The target is the head-to-tail stopper from Micrococcales, and the sequence shown may be only one domain of it.

Target sequence: MGSMRHRGGETVTLHPLIDGAEDAHGNPIEEWGPDVERKKCAIEPRVHEVDTELGRSAVIYGFNVYDTFDSPVAEKDEMTVRGVRCKVDGEIARWLNPFTGQPKGSVITLKRVDG

Starting nanobody, numbered like the target sequentially from its first residue: QVQLVESGGGSVQAGGSLRLSCAASGNLDDVYTVGWFRQAPGKEREGVAALMFPIGSTYYADSVKGRFTVSLDNAKNTVYLQMNSLKPEDTALYYCAAATTFYLDGYLEEELYDYWGQGTQVTVSA

Backbone model:
């Protein structure tokens, strides 16, 4: 009885960025913590339509991931969705039902890392 | 279990403005989207604008983009449709609708909406 249309949802993988990681010389580096699974997420592909010789084609450049209000995903983290590595694209929206104030979920907008 | 009451309709000359109101009451906890629809005489009802609460996204029919704005006053449980630069072809009965199932697309399609108001008439004279 969820607020989501797709009851089964999909599992996506969170790749937490380790805050403040440095190499031996004190230079900032990207270091990733252990993977965290986020189960039962709704997934909305972000697509471009492009014209080709065979007609219109859809190109997926990212995803919107619908997770719980308390999702642990942070803006510097990355996620893998349907086998595609993505980075968070902008601010994560924690939304309340605007009429009742009840926490309803979060929306994580993602863009493919490989462009 | 959601009640929607539209108001603010009326007659206006082309180029004028009106603001429609949709007052919502009842069990609003599962309302995810509010949409505005219109039906002109002899035509099928069409989606005009929608507000999707999870990300605050707004959606507009091409015929009204840049002229109409949907917004929410949560203190009054009221969704507005601000209509500027009105044209005679905007003449229609305008309906507010609420969707209580979360959808990922199709916000201007009436099939997604479970609850409907009675409509408010907008008449734009040349």
């Amino acid at each position: 009885m969820g607020s989501m249309r797709h009851r089964g949802g999909e599992t996506v993988t969170l790749h937490p960025l380790i805050d403040g990681a440095e190499d031996a010389h004190g230079n900032p580096i990207e270091e990733w913590g252990p993977d965290v699974e986020r189960k039962k997420c709704a997934i909305e592909p972000r697509v471009h339509e492009v014209d080709t010789e065979l007609g219109r084609s859809a190109v997926i450049y990212g995803f919107n991931v619908y997770d719980t209000f308390d999702s642990p995903v942070a803006e510097k983290d990355e996620m893998t969705v349907r086998g595609v590595r993505c980075k968070v694209d902008g601010e994560i929206a924690r939304w309340l039902n605007p009429f009742t104030g009840q926490p309803k979920g979060s929306v994580i907008t993602l863009k493919r890392v490989d462009g | 279990q959601v009640q929607l009451v539209e108001s603010g309709g009326g007659s206006v000359q082309a180029g004028g403005s009106l603001r429609l109101s949709c007052a919502a009451s009842g069990n609003l906890d599962d309302v995810y989207t509010v949409g505005w629809f219109r039906q002109a005489p002899g035509k099928e009802r069409e989606g005009v604008a929608a507000l999707m609460f999870p990300i605050g996204s707004t959606y507009y029919a091409d015929s009204v983009k840049g002229r109409f704005t949907v917004s929410l006053d949560n203190a009054k449980n009221t969704v507005y449709l601000q209509m500027n630069s009105l044209k005679p072809e905007d003449t229609a009965l305008y309906y507010c609708a609420a969707a209580t199932t979360f959808y990922l697309d199709g916000y201007l399609e009436e099939e997604l909406y479970d609850y409907w108001g009675q409509g408010t008439q907008v008449t734009v004279s040349a």

The structures and binding effects described here were all computed; none was measured.

The first variant carried Pro54Val, in CDR2 of the nanobody. It was more likely to bind than the starting design, by the model, and became the template. Pro54 had packed against the target's Trp95; Val54 kept that contact and also reached the target's Tyr66. A plausible reason is that valine offers a compact, apolar side chain that suits these two aromatic residues.

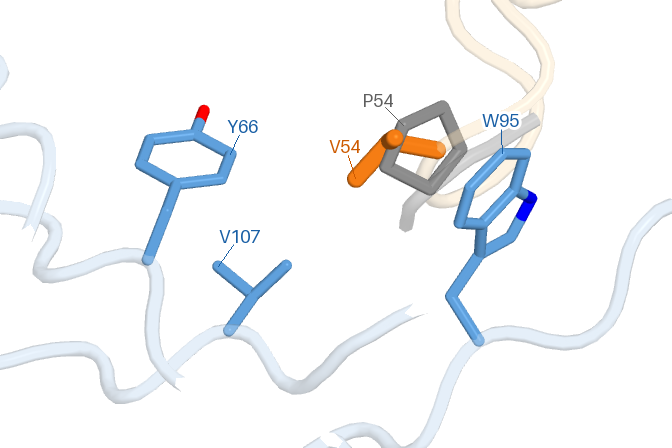
Close-up of Pro54Val, with the old side chain in gray, the new one in orange and target residues Tyr66, Trp95 and Val107 in blue. Dashes in these pictures mark polar contacts in a single prediction; some don't hold up in repeat predictions, and the text doesn't count them.

Next came Phe102Ile, in CDR3. This mutation was computed to be unfavorable, so the template stayed as it was. Phe102 had packed on the target's Tyr66. Ile102 lost that partner and made only marginal contact with Arg5, His6 and Trp95 of the target. Isoleucine is apolar too, but it has no aromatic ring, and the inference is that the ring mattered for the contact with Tyr66.

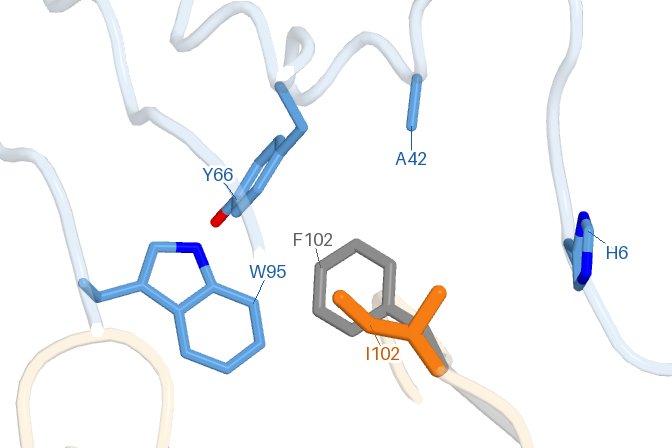
Close-up of Phe102Ile, with target residues His6, Ala42, Tyr66 and Trp95.

Phe102His tested the same CDR3 position with a different ring. Predicted binding was weaker than the template's, and the mutation was not kept. His102 still packed on the target's Tyr66 and added Met4 and His6. Elsewhere, the binder's Asp29 gained a contact with the target's Thr100, while its Tyr103 lost one with Arg5. More partners did not mean a better result here, perhaps because histidine's ring is smaller and more polar than phenylalanine's.

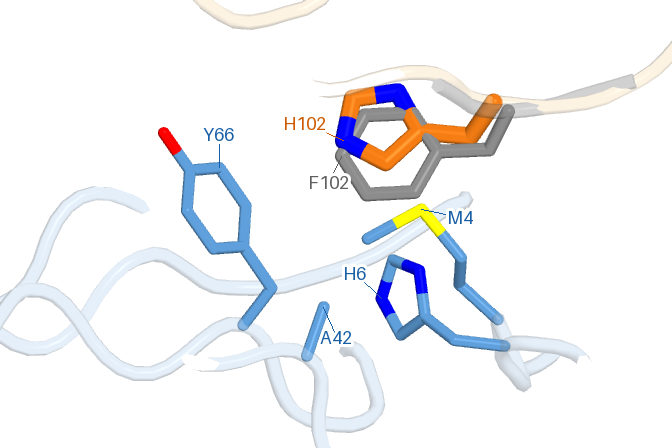
Close-up of Phe102His, with target residues Met4, His6, Ala42 and Tyr66.

Met52Arg changed another CDR2 residue. The mutation was computed to be favorable, and the variant became the new template, now carrying both Val54 and Arg52. In the previous template, Met52 had no lasting contact with the target. Arg52 packed on the target's Tyr66 and hydrogen-bonded to it. Arginine is long and charged, so it can plausibly do both with a tyrosine, where methionine offers only packing.

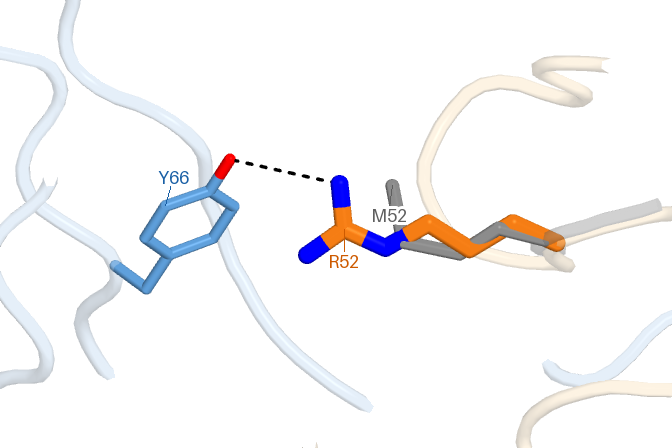
Close-up of Met52Arg, with target residue Tyr66.

The following variant combined Asp30Glu in CDR1, Phe53Tyr in CDR2 and Leu104Asn in CDR3. It was far less likely to bind, by the model, and the template was retained. There, Asp30 formed a salt bridge with the target's Lys104, Phe53 packed on Pro98 and Phe99, and Leu104 packed on Ala42 and Tyr66. The variant's own placement on the target was too uncertain to read new contacts from. Asparagine's polar side chain is a poor match for Leu104's apolar surroundings, but the three mutations were never separated, so the blame cannot be assigned.

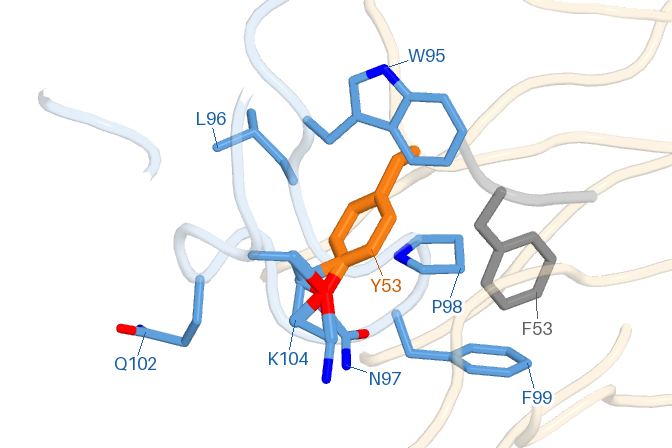
Close-up of Phe53Tyr, with target residues including Trp95, Pro98 and Phe99.

Val31Ile in CDR1 was then joined by Thr101Phe and Phe102Arg in CDR3. Predicted binding was much weaker, and none of the three was carried forward. In the template, Val31 packed on the target's Phe99 and its backbone hydrogen-bonded to Asn97; Thr101 had no steady contact; Phe102 packed on Ala42 and Tyr66. The model did not settle on a reliable pose for the variant. Replacing an apolar ring with a positive charge at position 102 may have hurt, although the other two changes could have contributed.

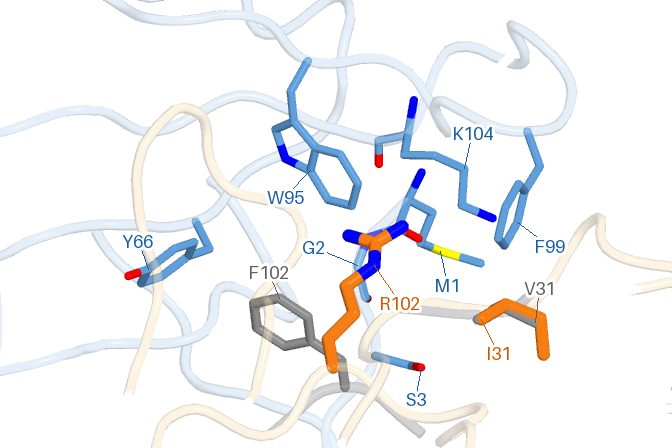
Close-up of Val31Ile and Phe102Arg, laid onto the earlier design's pose, with target residues including Tyr66, Trp95 and Phe99.

Leu28Tyr was a single mutation in CDR1. It was computed to be strongly unfavorable, leaving the template unchanged. Yet Tyr28 kept its backbone hydrogen bond to the target's Asn97 and its packing on Phe99, and it added a contact with Thr100. The losses lay nearby, where the binder's Val31 and Val34 no longer packed on Phe99. The tyrosine's polar hydroxyl may disturb this largely apolar cluster, but the contacts alone do not explain so large a drop.

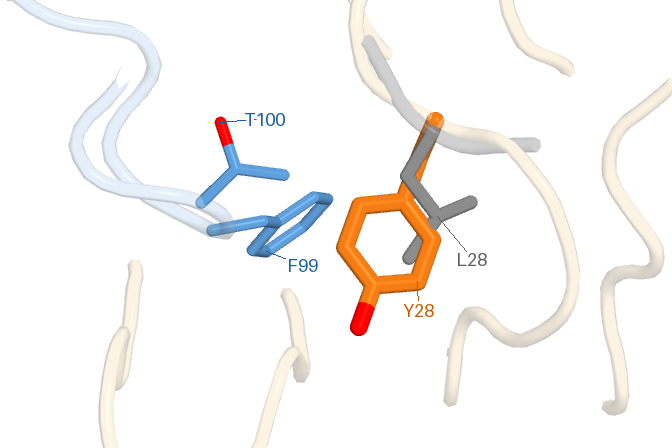
Close-up of Leu28Tyr, with target residues Phe99 and Thr100.

Val34Ile lies at the end of CDR1. By the model, this variant was about as likely to bind as the template, and it was not adopted. Val34 packed on the target's Phe99, and Ile34 did the same. The two side chains are both branched and apolar and differ only by one carbon, which fits the neutral result.

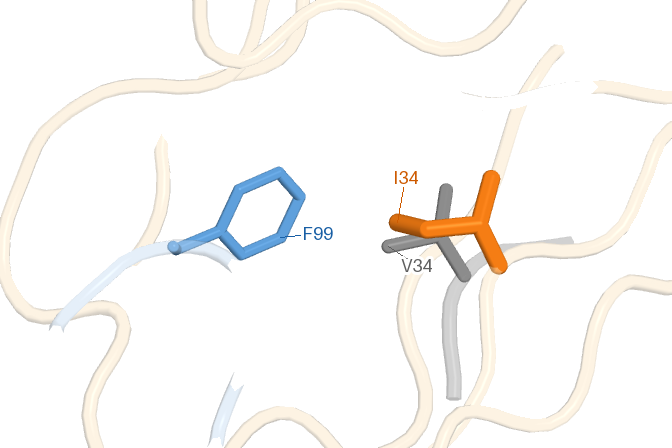
Close-up of Val34Ile, with target residue Phe99.

Another triple variant brought together Leu28Phe and Asp29Ser in CDR1 with Phe102Tyr in CDR3. It fell far below the template in predicted binding and was set aside. In the template, the backbone of Leu28 hydrogen-bonded to the target's Asn97 while its side chain packed on Phe99. Asp29 made backbone hydrogen bonds to Asn97 and Lys104, a further hydrogen bond to Thr100, and packed on Gln102. Phe102 packed on Ala42 and Tyr66. With no dependable pose for the variant, neither the fate of these contacts nor the mutation responsible can be stated.

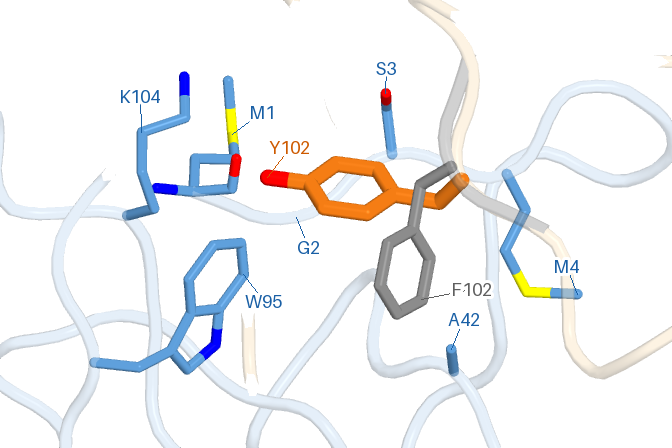
Close-up of Phe102Tyr, laid onto the earlier design's pose, with target residues including Met4, Ala42, Trp95 and Lys104.

Asp29Asn in CDR1 was tried with Phe102Ile and Leu104Asp in CDR3. The combination was computed to be highly unfavorable, and the template stood. The template contacts at stake were Asp29's hydrogen bonds to Asn97, Thr100 and Lys104 of the target, and the packing of Phe102 and Leu104 on Ala42 and Tyr66. Again the modelled position was too unsure to show what replaced them. Phe102Ile had already been unfavorable alone, in an earlier template; a negative charge in place of apolar Leu104 is a further likely burden, though an untested one by itself.

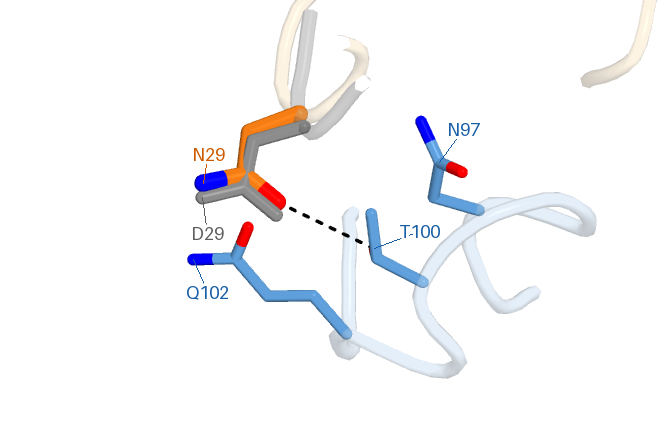
Close-up of Asp29Asn, with target residues Asn97, Thr100 and Gln102.

Val54Gly returned to the CDR2 position altered at the outset. Predicted binding was far weaker, and Val54 remained in the template. Val54 had packed on Tyr66 and Trp95 of the target; Gly54 lost Tyr66 and only grazed Trp95. The binder's Ala24 and Val34 also lost their packing on Phe99. Glycine has no side chain to fill the space between the chains, which probably accounts for at least part of the drop.

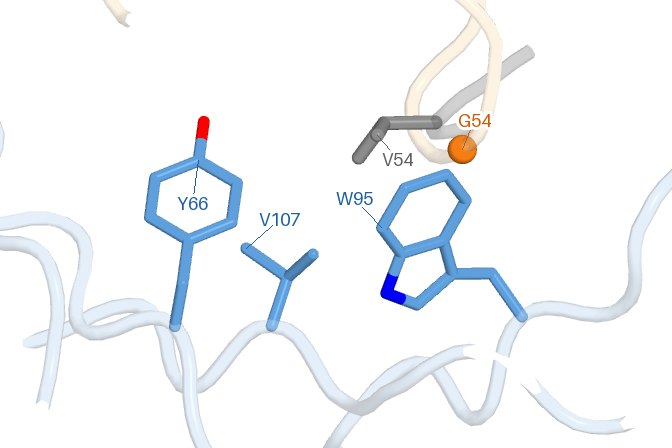
Close-up of Val54Gly, with target residues Tyr66, Trp95 and Val107.

Gly56Leu in CDR2 was combined with Tyr107Phe and Glu109Asp in CDR3. This variant was more likely to bind, by the model, and all three mutations entered the template. Gly56 had made no steady contact, whereas Leu56 packed on the target's Pro98. Positions 107 and 109 had no steady target contact before or after. Elsewhere in the binder, Phe53 gained Trp95 and Val79 gained Phe99, while Val31 lost Phe99 and Leu104 lost Ala42. Apolar packing of Leu56 on Pro98 is an attractive explanation, but the mutations were not tested apart.

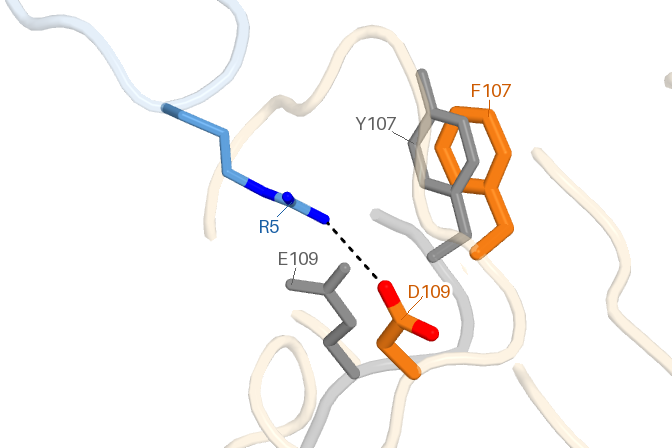
Close-up of Tyr107Phe and Glu109Asp, with target residue Arg5.

Val54Asn in CDR2 was then paired with Phe102Met and Leu104Tyr in CDR3. The variant was much less likely to bind, by the model, and was dropped. Asn54 kept Trp95 of the target but lost Tyr66, and Met102 still packed on Tyr66. Tyr104 exchanged Met4 and Tyr66 for Arg7 and Ile43, while keeping Glu44. Asp29 gained a hydrogen bond to Thr100 and packing on Gln102, but Val34 and Val79 lost Phe99, and Leu56 lost Pro98. The lost apolar packing may have outweighed the gains; the share of each mutation is unknown.

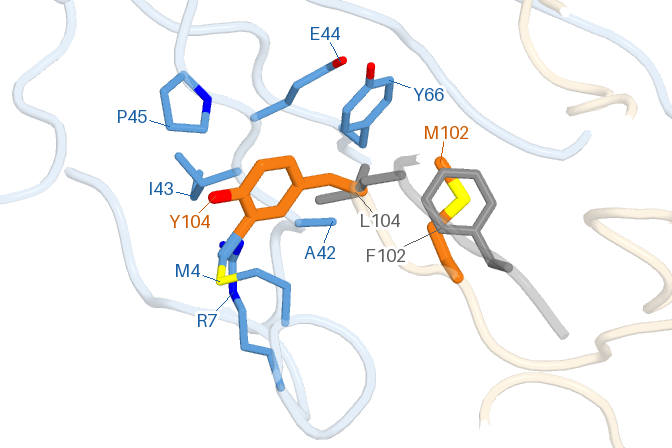
Close-up of Phe102Met and Leu104Tyr, with target residues including Met4, Arg7, Ile43, Glu44 and Tyr66.

Asp29Ile replaced a charged CDR1 side chain with an apolar one. The model gave it no clear advantage or disadvantage, and the template kept Asp29. Both residues made backbone hydrogen bonds to the target's Asn97 and Lys104. Ile29 added packing on Gln102, while the neighboring Val31 lost its backbone hydrogen bond to Asn97. Since the bonds at position 29 came from the backbone, they could survive the change of side chain, which may be why so drastic a swap was tolerated.

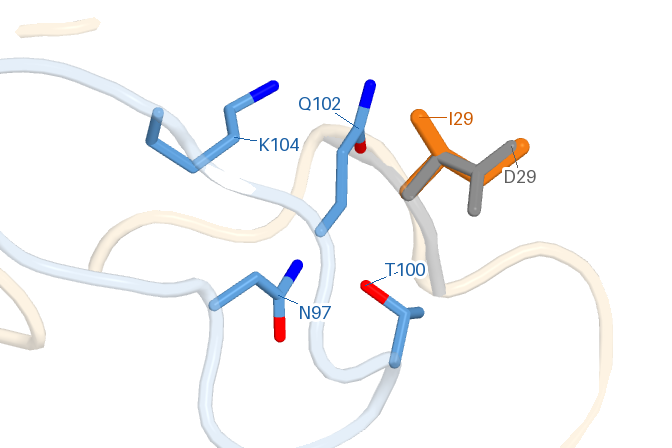
Close-up of Asp29Ile, with target residues Asn97, Thr100, Gln102 and Lys104.

Phe53Gly and Leu56Val in CDR2 were joined by Phe102Asn in CDR3. Together they were computed to be strongly unfavorable, and the template was unaltered. In it, Phe53 packed on Trp95, Pro98 and Phe99 of the target, Leu56 on Pro98, and Phe102 on Tyr66. The variant could not be placed with confidence, so its contacts are unknown. Removing two aromatic side chains from an apolar interface is a likely cause, though the separate effects remain unresolved.

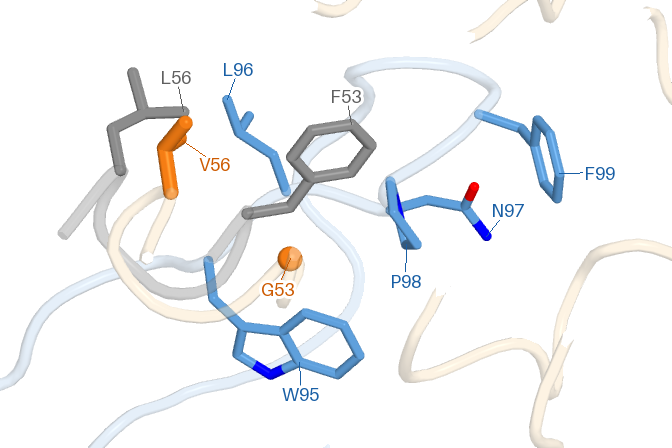
Close-up of Phe53Gly and Leu56Val, with target residues Trp95, Leu96, Asn97, Pro98 and Phe99.

Leu28Phe was made alone, in CDR1. Predicted binding was essentially level with the template's, and Leu28 was retained. Phe28 preserved the backbone hydrogen bond to the target's Asn97 and the packing on Phe99, and added Thr100. Phe53 gained Asn97, but Ala24 and Val34 lost Phe99, and Val31 lost its backbone hydrogen bond to Asn97. Unlike tyrosine, phenylalanine brings no hydroxyl, which may explain its milder effect, although the two were tested in different templates.

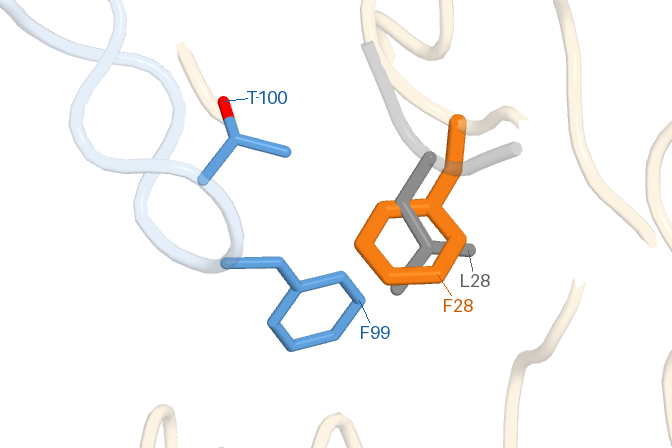
Close-up of Leu28Phe, with target residues Phe99 and Thr100.

The best design was therefore the template carrying Met52Arg, Pro54Val, Gly56Leu, Tyr107Phe and Glu109Asp. It was far more likely to bind than the starting nanobody, by the model, with moderate confidence in its predicted interface.

Final sequence: QVQLVESGGGSVQAGGSLRLSCAASGNLDDVYTVGWFRQAPGKEREGVAALRFVILSTYYADSVKGRFTVSLDNAKNTVYLQMNSLKPEDTALYYCAAATTFYLDGFLDEELYDYWGQGTQVTVSA

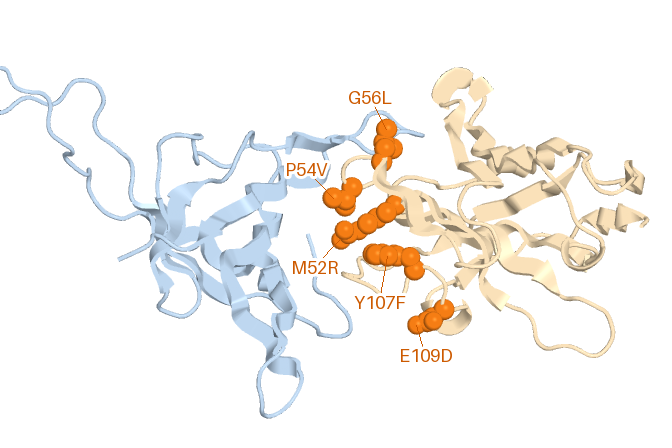
The whole final complex, with the target in pale blue, the binder in pale orange and the side chains that differ from the start as orange spheres.

Taken together, the predictions favor a binder that covers the target's exposed apolar and aromatic residues, chiefly Tyr66, Trp95, Pro98 and Phe99. In CDR2, position 54 wants a small, branched apolar side chain: valine did better than proline and far better than glycine, while asparagine failed only in company. Arginine suits position 52, where it engages Tyr66. Leucine at 56 is promising against Pro98, but its benefit was never isolated. Phe53 is best kept, since it packs across Trp95, Pro98 and Phe99, though its replacements were tested only in combinations.

In CDR3, phenylalanine is favored at 102; isoleucine and histidine were each worse alone, and every combination that changed it fared badly. Leu104 also looks worth keeping, with the same caution about combined mutations.

In CDR1, position 28 accepts leucine or phenylalanine but not tyrosine, and position 34 accepts valine or isoleucine. Position 29 tolerates aspartate or isoleucine, consistent with a role carried largely by its backbone. Asp30 offers a negative charge to Lys104 and is sensibly retained, although its one replacement was not tested alone.

What the predictions advise against is trimming side chains that fill the interface, placing polar groups in its apolar parts, and changing several contact residues at once. Nor should extra contacts be taken as proof of improvement: Phe102His and Leu28Tyr both gained partners and still came out worse.